A loop histidine is the most distinctive residue of this site: an aromatic ring that can also hydrogen-bond, in a neighborhood rich in lysine and arginine. It belongs to the RapZ C-terminal domain-containing protein from Amanita, the target here, and the binder is a three-helix miniprotein of 74 residues. The binding effects described below are plausible, but structures and outcomes alike were computed, not measured.

Target sequence: MTVQDLQRPVLQITTFGHKNGLLTPPPDLLFDLRGVPNPPKELRTAARQTGHVGPMQEWLFSLGPVRQLFHDIRKQILQRLRDAELNGVKCVDMGLGCNLGRNRSVTIAEALASLDWNGWQVVVRHRDLGLQHAGKDLARPIIPSLRNDVTALLTNGTGNVAI

Starting binder sequence: DLLEELFFELEEDIIDKIIKFTDEEIEEAIEKFIKENGLEELSEEEREAIIKAMIALSKILNKNREEFDKQIKQ

Co-folded model of the target and the binder:
């Protein structure tokens, strides 16, 4: 069964790191997360051990500039989805990039996936972790410490992000 | 593998800081990291391999950032 057979429009969010190259072909929307501070080592280590990004989300969203960046990204996505609806487009691709594609882009993508997108299904793919999940139906994401570990991750509103 | 684990930790901890460094500054930063983390038992060959790998990563990141910047500025 493919996502397209469900006849819901799809917002696909792909995270990546510059270490392993850019997304090809370029997505419809592309966002630069290199200015986002990398979370402290203890939070990164804990996320790797537990598979849970919540503590990193809390830390990142405690920072005003990160909240503003997140708001700006959300606004741009909403506008693109509205334009897609007017033109009968059923799939919008976006990319979120940082240096390694392991922490910042992953954490921000999971926060975006936890939001309501007015009937759009969200599919998240973490290119440099080998993880993919659909929408916000899953409980907590798992972030493996190695790229060979693959777990489907879906965020279902467990985030405590203040927006 | 122990070297792979060390490289992983170096990427996570220092790559954002050193991405604008010269090769010599990267070497100095890695030697400092080794000392601060009690890794002085690494052989000269292992140290050289890690330094070369981090320099190569920095160059890859800078190259890909330039291409990314071209795509975003549309």
């Amino acid at each position: 069964m493919t996502v397209q057979d469900l006849q819901r429009p799809v917002l696909q969010i792909t995270t990546f790191g510059h270490k392993n190259g850019l997304l090809t072909p370029p997505p419809d929307l592309l966002f630069d997360l290199r200015g986002v501070p990398n979370p402290p080592k203890e939070l990164r280590t804990a996320a790797r051990q537990t598979g849970h990004v919540g503590p990193m989300q809390e830390w990142l969203f405690s920072l005003g500039p990160v909240r503003q960046l997140f708001h700006d990204i959300r606004k741009q996505i909403l506008q693109r989805l509205r334009d897609a609806e007017l033109n009968g487009v059923k799939c919008v691709d976006m990319g979120l990039g940082c240096n390694l594609g392991r922490n910042r882009s992953v954490t921000i993508a999971e926060a975006l996936a936890s939001l309501d997108w007015n009937g759009w299904q969200v599919v998240v793919r973490h290119r440099d972790l080998g993880l993919q999940h659909a929408g916000k139906d899953l409980a907590r994401p798992i972030i493996p410490s190695l790229r060979n570990d693959v777990t489907a991750l879906l965020t279902n509103g467990t985030g405590n992000v203040a927006i | 593998d122990l070297l792979e684990e060390l490289f992983f930790e170096l990427e996570e901890d220092i790559i954002d800081k050193i991405i604008k460094f010269t090769d010599e500054e990267i070497e100095e930063a890695i030697e400092k990291f080794i000392k601060e983390n009690g890794l002085e038992e690494l052989s000269e060959e292992e140290r050289e391999a890690i330094i070369k790998a981090m320099i190569a990563l920095s160059k890859i990141l800078n190259k890909n950032r330039e291409e990314f910047d071209k795509q975003i500025k549309q």

The histidine is the target's His18. In the starting model, binder helix 3 covered it with Leu61, Asn64 and Phe68, and Phe68 also reached the target's Phe16, Leu22, Leu30 and Asp32. Binder helix 1 brought a row of acids, Glu9, Glu11, Glu12, Asp13 and Asp16, to the target's Lys19, Lys41, Arg44, Arg102 and Arg104. This design was the first running best.

## Trial 1: Phe7 to Arg and Glu9 to Lys

Trial 1 combined two helix 1 mutations, Phe7 to Arg and Glu9 to Lys. Predicted binding was sharply reduced, and the running best stayed as it was. Phe7 had only grazed the target's Lys19, while Glu9 had formed a salt bridge with the target's Lys41. The model no longer settled on a placement for the variant. Two new positive charges facing a basic surface probably caused repulsion, though the pair cannot be separated.

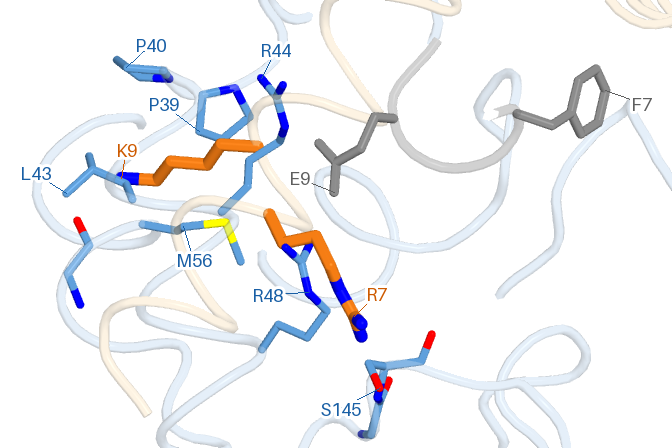
Phe7 to Arg and Glu9 to Lys, laid onto the earlier pose, with the old side chains gray, the new ones orange and target residues, including Arg44 and Arg48, blue. Dashes in these pictures mark polar contacts in a single prediction; only those that persist from model to model count as bonds in the text.

## Trial 2: Lys17 to Gly

The single mutation Lys17 to Gly, also in helix 1, sent computed binding down by a large margin, so it was not carried forward. Lys17 had no steady contact with the target, and the variant gave no dependable placement. Lost contacts therefore cannot explain the result. Glycine has no side chain and is a weak helix former, so a loosened helix 1 is one possible reason.

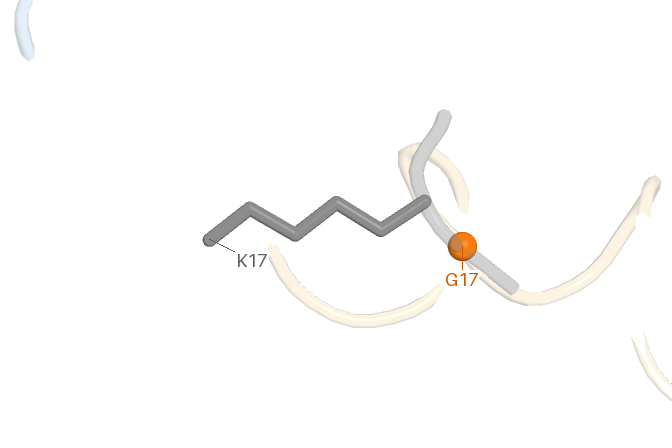
Lys17 to Gly, laid onto the earlier pose, with no target residue close enough to be drawn.

## Trial 3: Glu67 to Leu

With Glu67 to Leu in helix 3, predicted binding was far weaker, and the running best was kept. Glu67 had rested against the target's Leu22. A leucine might have been expected to suit that greasy neighbor, yet the predicted complex lost its defined arrangement. The contacts do not show why.

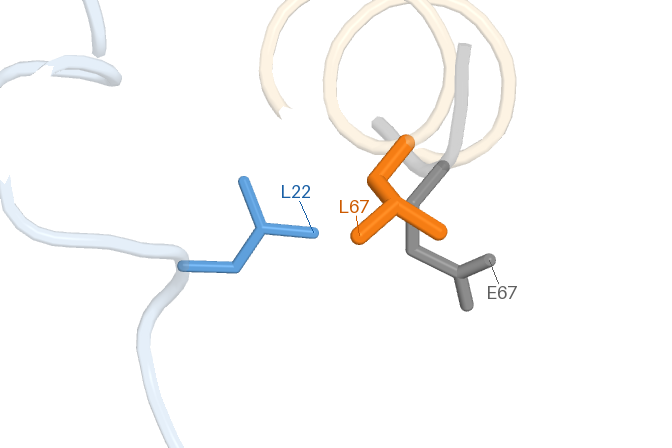
Glu67 to Leu, laid onto the earlier pose, beside the target's Leu22.

## Trial 4: Glu67 to Trp and Phe68 to Tyr

Two neighbors in helix 3 changed together, Glu67 to Trp and Phe68 to Tyr. Computed binding dropped steeply, leaving the running best in place. Glu67 had touched the target's Leu22, and Phe68 had filled a pocket formed by the target's Phe16, His18, Leu22, Leu30 and Asp32. Neither new side chain had a reliable position. Tyrosine's added hydroxyl may have suited the mostly greasy pocket poorly, but the bulky tryptophan could equally have been to blame.

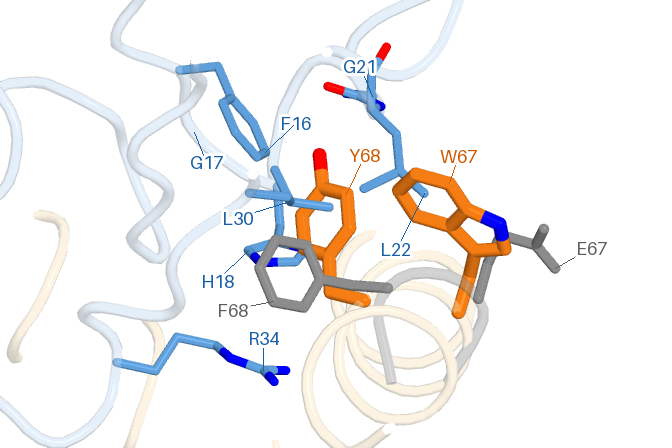
Glu67 to Trp and Phe68 to Tyr, laid onto the earlier pose, near target residues Phe16, His18, Leu22, Leu30 and Arg34.

## Trial 5: Glu11 to Asn and Glu12 to Ala

This trial paired the helix 1 mutations Glu11 to Asn and Glu12 to Ala. Predicted binding was much weaker, and neither was kept. Glu11 had formed salt bridges with the target's Lys19 and Arg102. Glu12 had done so with the target's Arg44 and Arg102, besides hydrogen-bonding to Asn103. No trustworthy pose remained. Removing two negative charges from a strongly basic patch is the likely reason, with the shares unknown.

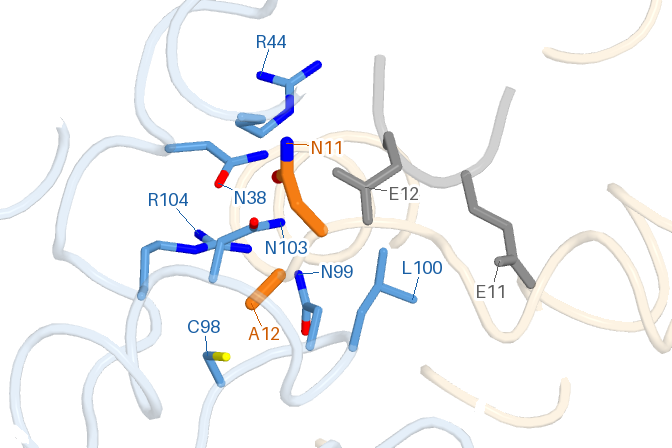
Glu11 to Asn and Glu12 to Ala, laid onto the earlier pose, near target residues Asn38, Arg44, Leu100 and Asn103.

## Trial 6: Ile18 to Tyr

For Ile18 to Tyr in helix 1, predicted binding was reduced, though less drastically than in the trials before it. The running best stood. Neither side chain had a steady contact with the target. Elsewhere, binder Glu5 gained a salt bridge with the target's Arg48, but Glu11 lost its packing on Lys19, Glu12 its backbone hydrogen bond to Asn38, and Ile15 its packing on Leu100. Tyrosine's greater size may have nudged helix 1 indirectly.

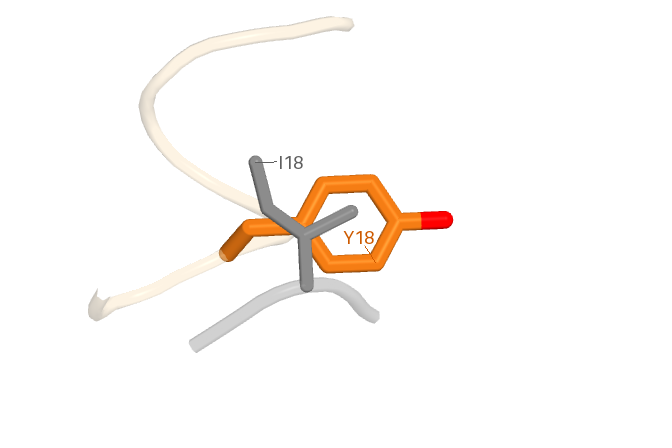
Ile18 to Tyr, old side chain gray and new one orange, with no target residue close enough to be drawn.

## Trial 7: Leu61 to Phe

Leu61 to Phe, in helix 3, brought a severe fall in computed binding, and the running best did not change. Leu61 had packed against the target's His18, Lys19 and Asn99. With phenylalanine there, the model found no convincing placement. The larger aromatic ring was perhaps too big for the space.

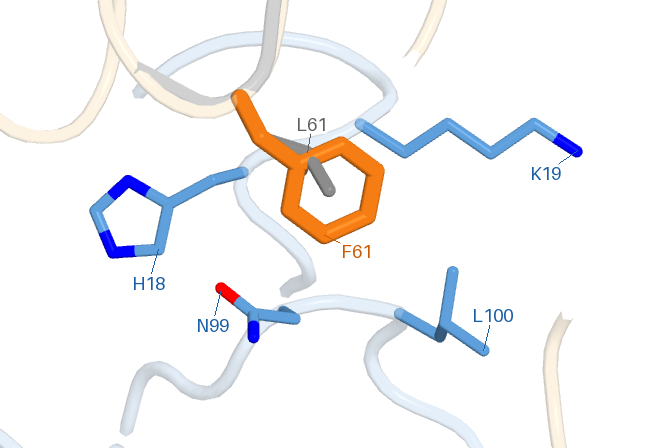
Leu61 to Phe, laid onto the earlier pose, near target residues His18, Lys19, Asn99 and Leu100.

## Trial 8: Glu67 to Arg

Glu67 to Arg returned to the helix 3 position beside the target's Leu22. Predicted binding was again far weaker, and the mutation was dropped. The old contact with Leu22 could not be confirmed in the variant, whose pose was unreliable. Arginine reversed the charge, but leucine had also failed here, so the more general inference is that losing the acid did harm. The single listed contact does not explain how.

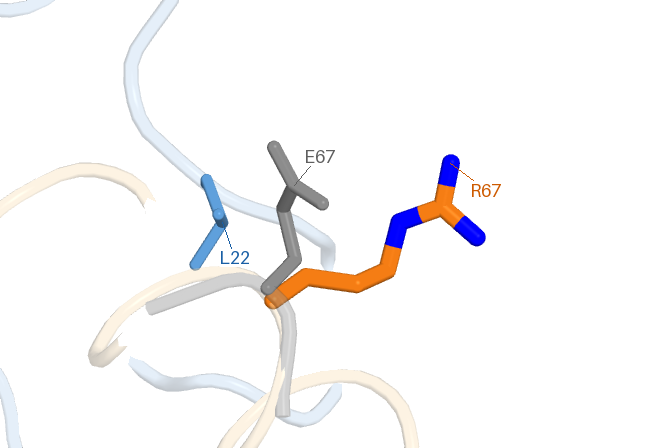
Glu67 to Arg, laid onto the earlier pose, beside the target's Leu22.

## Trial 9: Glu12 to Leu and Ile72 to Met

One mutation in helix 1, Glu12 to Leu, was joined by one in helix 3, Ile72 to Met. Computed binding went down heavily, so both were set aside. Glu12 had held the target's Arg44 and Arg102 through salt bridges, while Ile72 had packed on Leu30. The variant had no well-defined pose. Leucine cannot pair with arginine, which probably mattered, but the contribution of methionine stayed unresolved.

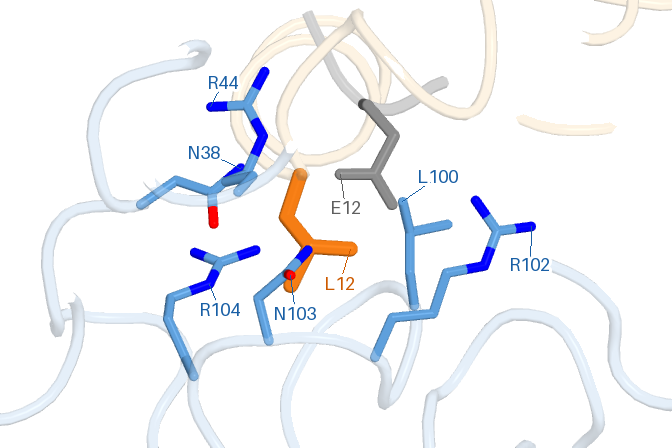
Glu12 to Leu, laid onto the earlier pose, near target residues Asn38, Arg44, Leu100, Arg102, Asn103 and Arg104.

## Trial 10: Arg65 to Glu and Asp69 to Gln

Both mutations, Arg65 to Glu and Asp69 to Gln, lay in helix 3 near the target's Arg34. Predicted binding was reduced, and the running best held. Arg65 had sat close to Arg34 with the same charge, while Asp69 had paired with it. The new Glu65 formed a salt bridge with Arg34, but Gln69 made only slight contact with Asp32 and Arg34. The uncharged glutamine could not replace the aspartate's salt bridge, which may have offset the gain at position 65.

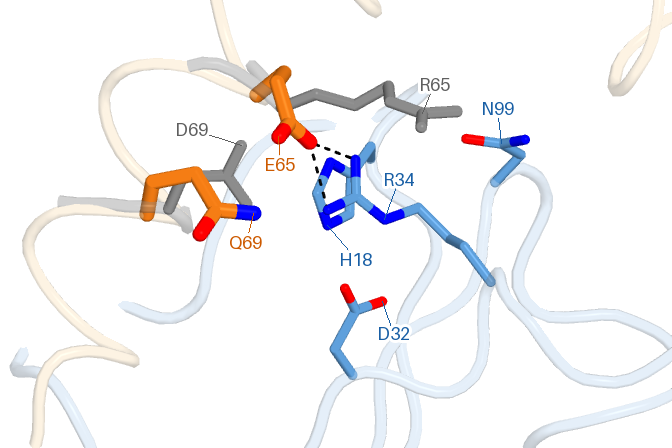
Arg65 to Glu and Asp69 to Gln, near target residues His18, Asp32, Arg34 and Asn99.

## Trial 11: Ile15 to Lys

After Ile15 to Lys in helix 1, predicted binding was drastically weaker. The running best remained. Ile15 had packed on the target's Leu100, and its replacement had no dependable position. Lysine put a positive charge where a greasy side chain had been, with the target's Lys19 and Arg102 nearby, so both lost greasy contact and repulsion are plausible.

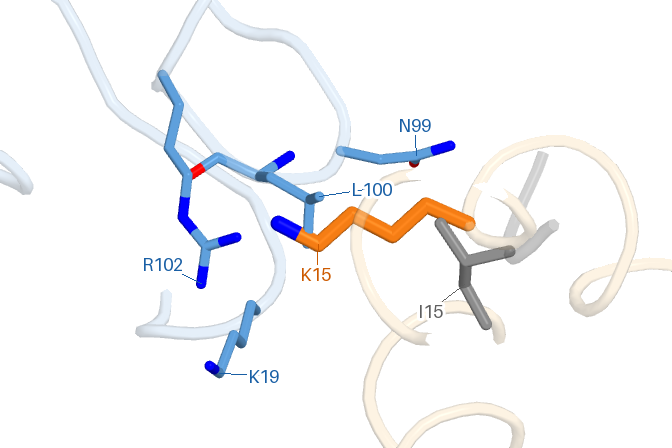
Ile15 to Lys, laid onto the earlier pose, near target residues Lys19, Asn99, Leu100 and Arg102.

## Trial 12: Ile60 to Trp

Ile60 to Trp placed a much larger side chain in helix 3. Computed binding fell a long way, and the running best was retained. Ile60 had packed against the target's Lys19, but the tryptophan variant had no settled arrangement. Its size was the likeliest difficulty.

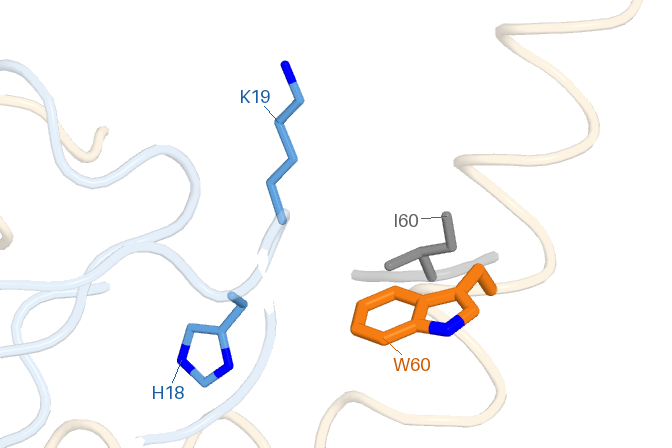
Ile60 to Trp, laid onto the earlier pose, near target residues His18 and Lys19.

## Trial 13: Arg65 to Gly and Ile72 to Leu

Trial 13 joined two helix 3 mutations, Arg65 to Gly and Ile72 to Leu. Predicted binding was improved, and the pair became the new running best. Gly65 no longer set a positive charge against the target's Arg34, and its backbone hydrogen-bonded to His18 and Arg34. Leu72 kept the packing on Leu30 and added Asp32. Phe68 also gained contact with Arg34 and Gly97, while Glu11 lost packing on Lys19 and Gln71 on Leu30. Relief of the arginine clash is a reasonable explanation, but the two mutations were not tested apart.

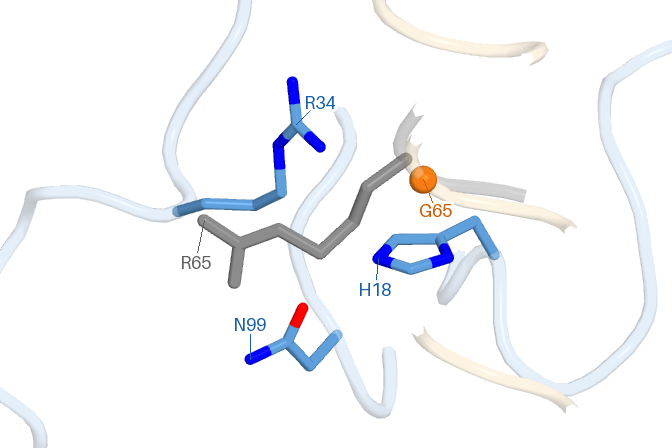
Arg65 to Gly, near target residues His18, Arg34 and Asn99.

## Trial 14: Asp16 to Ser

On the updated design, Asp16 to Ser in helix 1 made predicted binding far weaker, so the running best was unchanged. Asp16 had hydrogen-bonded to the target's Asn99 and formed a salt bridge with Arg104. The serine variant gave no credible pose. Serine is polar but uncharged, so it could not have kept the salt bridge.

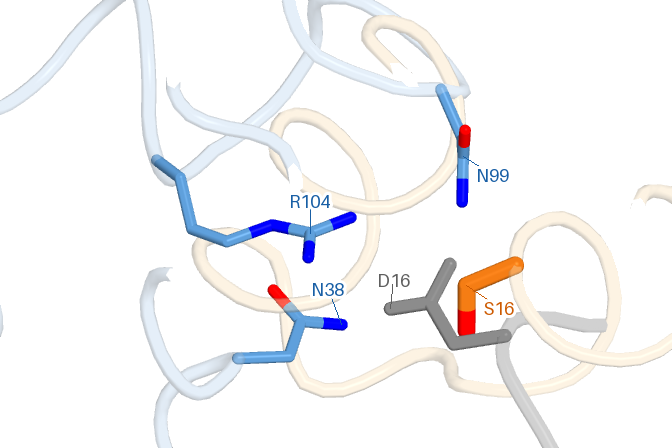
Asp16 to Ser, laid onto the earlier pose, near target residues Asn38, Asn99 and Arg104.

## Trial 15: Phe8 to Leu and Leu57 to Phe

Here Phe8 to Leu in helix 1 was combined with Leu57 to Phe in helix 3. Computed binding went down markedly, and neither mutation was carried forward. Phe8 had packed on the target's Arg48 and Arg102, whereas Leu8 merely brushed Arg102. Phe57 kept Leu57's packing on Lys19. The contacts thus point toward the loss of the aromatic ring at position 8, without proving it.

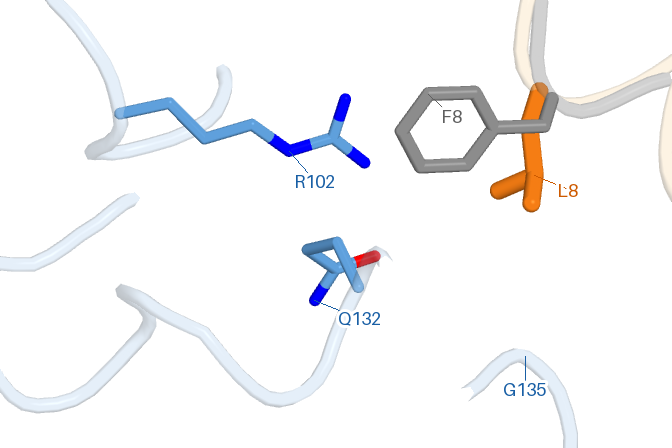
Phe8 to Leu, with the old binder laid onto the new pose, near target residues Arg102, Gln132 and Gly135.

## Trial 16: Glu9 to Asn and Phe68 to Leu

Glu9 to Asn and Phe68 to Leu altered both contacting helices. Predicted binding was much reduced, and the running best survived. Glu9 had by then paired with the target's Lys41 and Arg48, which Asn9 only skimmed. Leu68 kept His18, Leu22, Leu30 and Arg34 but lost Phe16, Asp32 and Gly97, and the whole binder shifted. A lost charge and a smaller side chain both fit the result, and their effects cannot be divided.

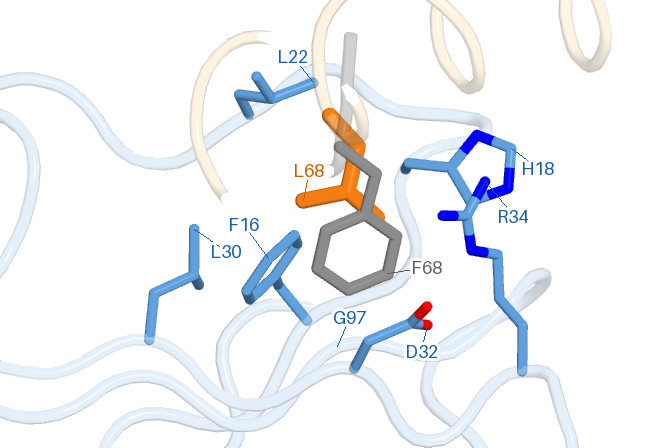
Phe68 to Leu, near target residues Phe16, His18, Leu22, Leu30, Asp32, Arg34 and Gly97.

## Trial 17: Leu61 to Val

Leu61 to Val trimmed the helix 3 side chain beside His18. Predicted binding was stronger, and the mutation entered the running best. Leu61 had packed on the target's His18 and Lys19, and Val61 kept both and added Asn99. Three contacts disappeared: Asn64's hydrogen bond to the backbone of Lys19, Gly65's backbone hydrogen bond to Arg34, and Phe68's packing on Gly97. A smaller greasy side chain may simply have fitted better, which agrees with the failure of phenylalanine here.

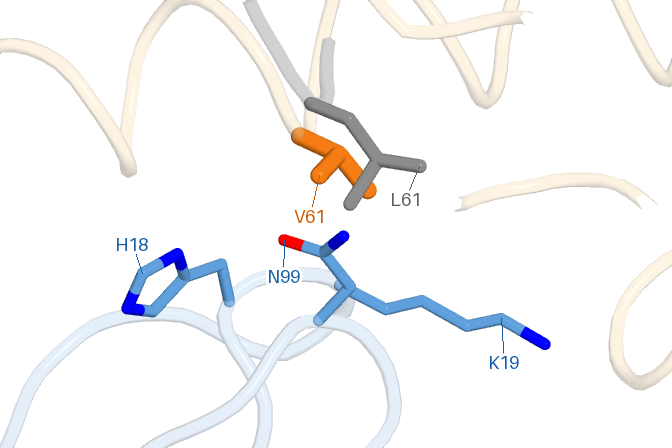
Leu61 to Val, near target residues His18, Lys19 and Asn99.

## Trial 18: Glu12 to Gln and Leu57 to Trp

The mutations were Glu12 to Gln in helix 1 and Leu57 to Trp in helix 3. Computed binding collapsed, and the running best was left intact. Glu12 had formed salt bridges with the target's Arg44, Arg48 and Arg102, and Leu57 had packed on Lys19. The variant's placement was uncertain throughout. Glutamine is close to glutamate in size but lacks its charge, a likely handicap, although the bulky tryptophan may have contributed.

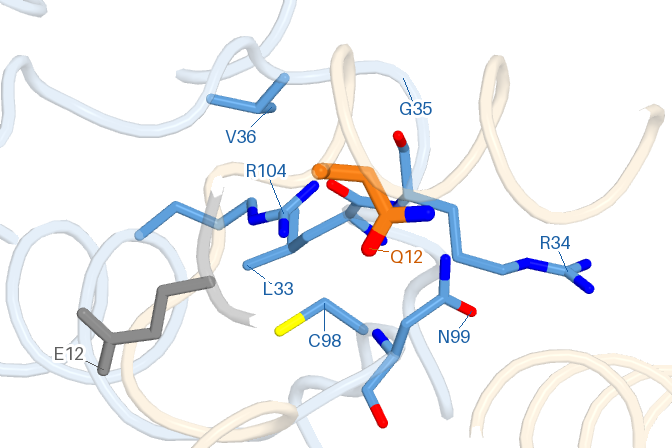
Glu12 to Gln, laid onto the earlier pose, near target residues Leu33, Arg34, Asn99 and Arg104.

## The overall best

The best design was the one reached in trial 17, carrying Arg65 to Gly, Ile72 to Leu and Leu61 to Val. Its predicted binding was far stronger than that of the starting design.

Final binder sequence: DLLEELFFELEEDIIDKIIKFTDEEIEEAIEKFIKENGLEELSEEEREAIIKAMIALSKIVNKNGEEFDKQLKQ

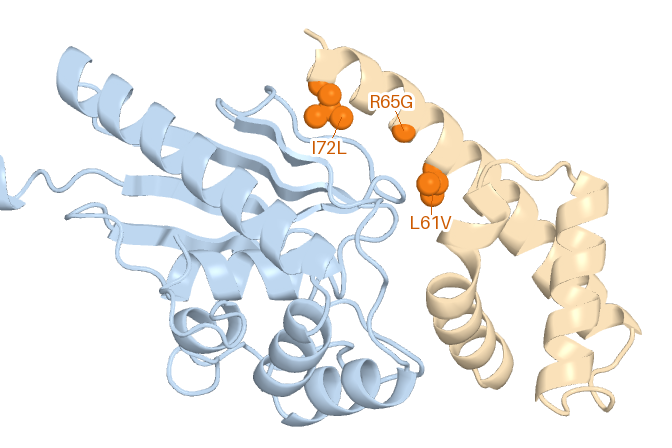
The whole final complex, target pale blue and binder pale orange, with the side chains that differ from the start shown as orange spheres.

## What this target wants from a binder

The predictions favored an acidic helix 1 against the target's lysines and arginines. Asp16 gave the clearest evidence, since serine failed there alone. Glu9, Glu11 and Glu12 pointed the same way, but only in paired trials. Ile15 was best left greasy, and an aromatic residue at position 8 appeared useful, with less certainty.

On helix 3, the predictions favored a compact greasy side chain at position 61, where valine surpassed leucine and phenylalanine failed. Tryptophan at position 60 was also to be avoided. Phenylalanine at 68 suited the pocket around His18 and Leu30, though both replacements were tested with partners. Glu67 was best kept, for reasons the contacts did not reveal.

Near the target's Arg34, an acid at position 69 and no arginine at 65 seemed preferable. Gly65 held no steady contact in the final model, so its value may have lain in what it removed. Leucine at 72 suited Leu30, but its separate benefit was never isolated. Finally, Lys17 and Ile18 touched nothing steadily, yet changing either weakened predicted binding, so positions away from the interface also deserved care.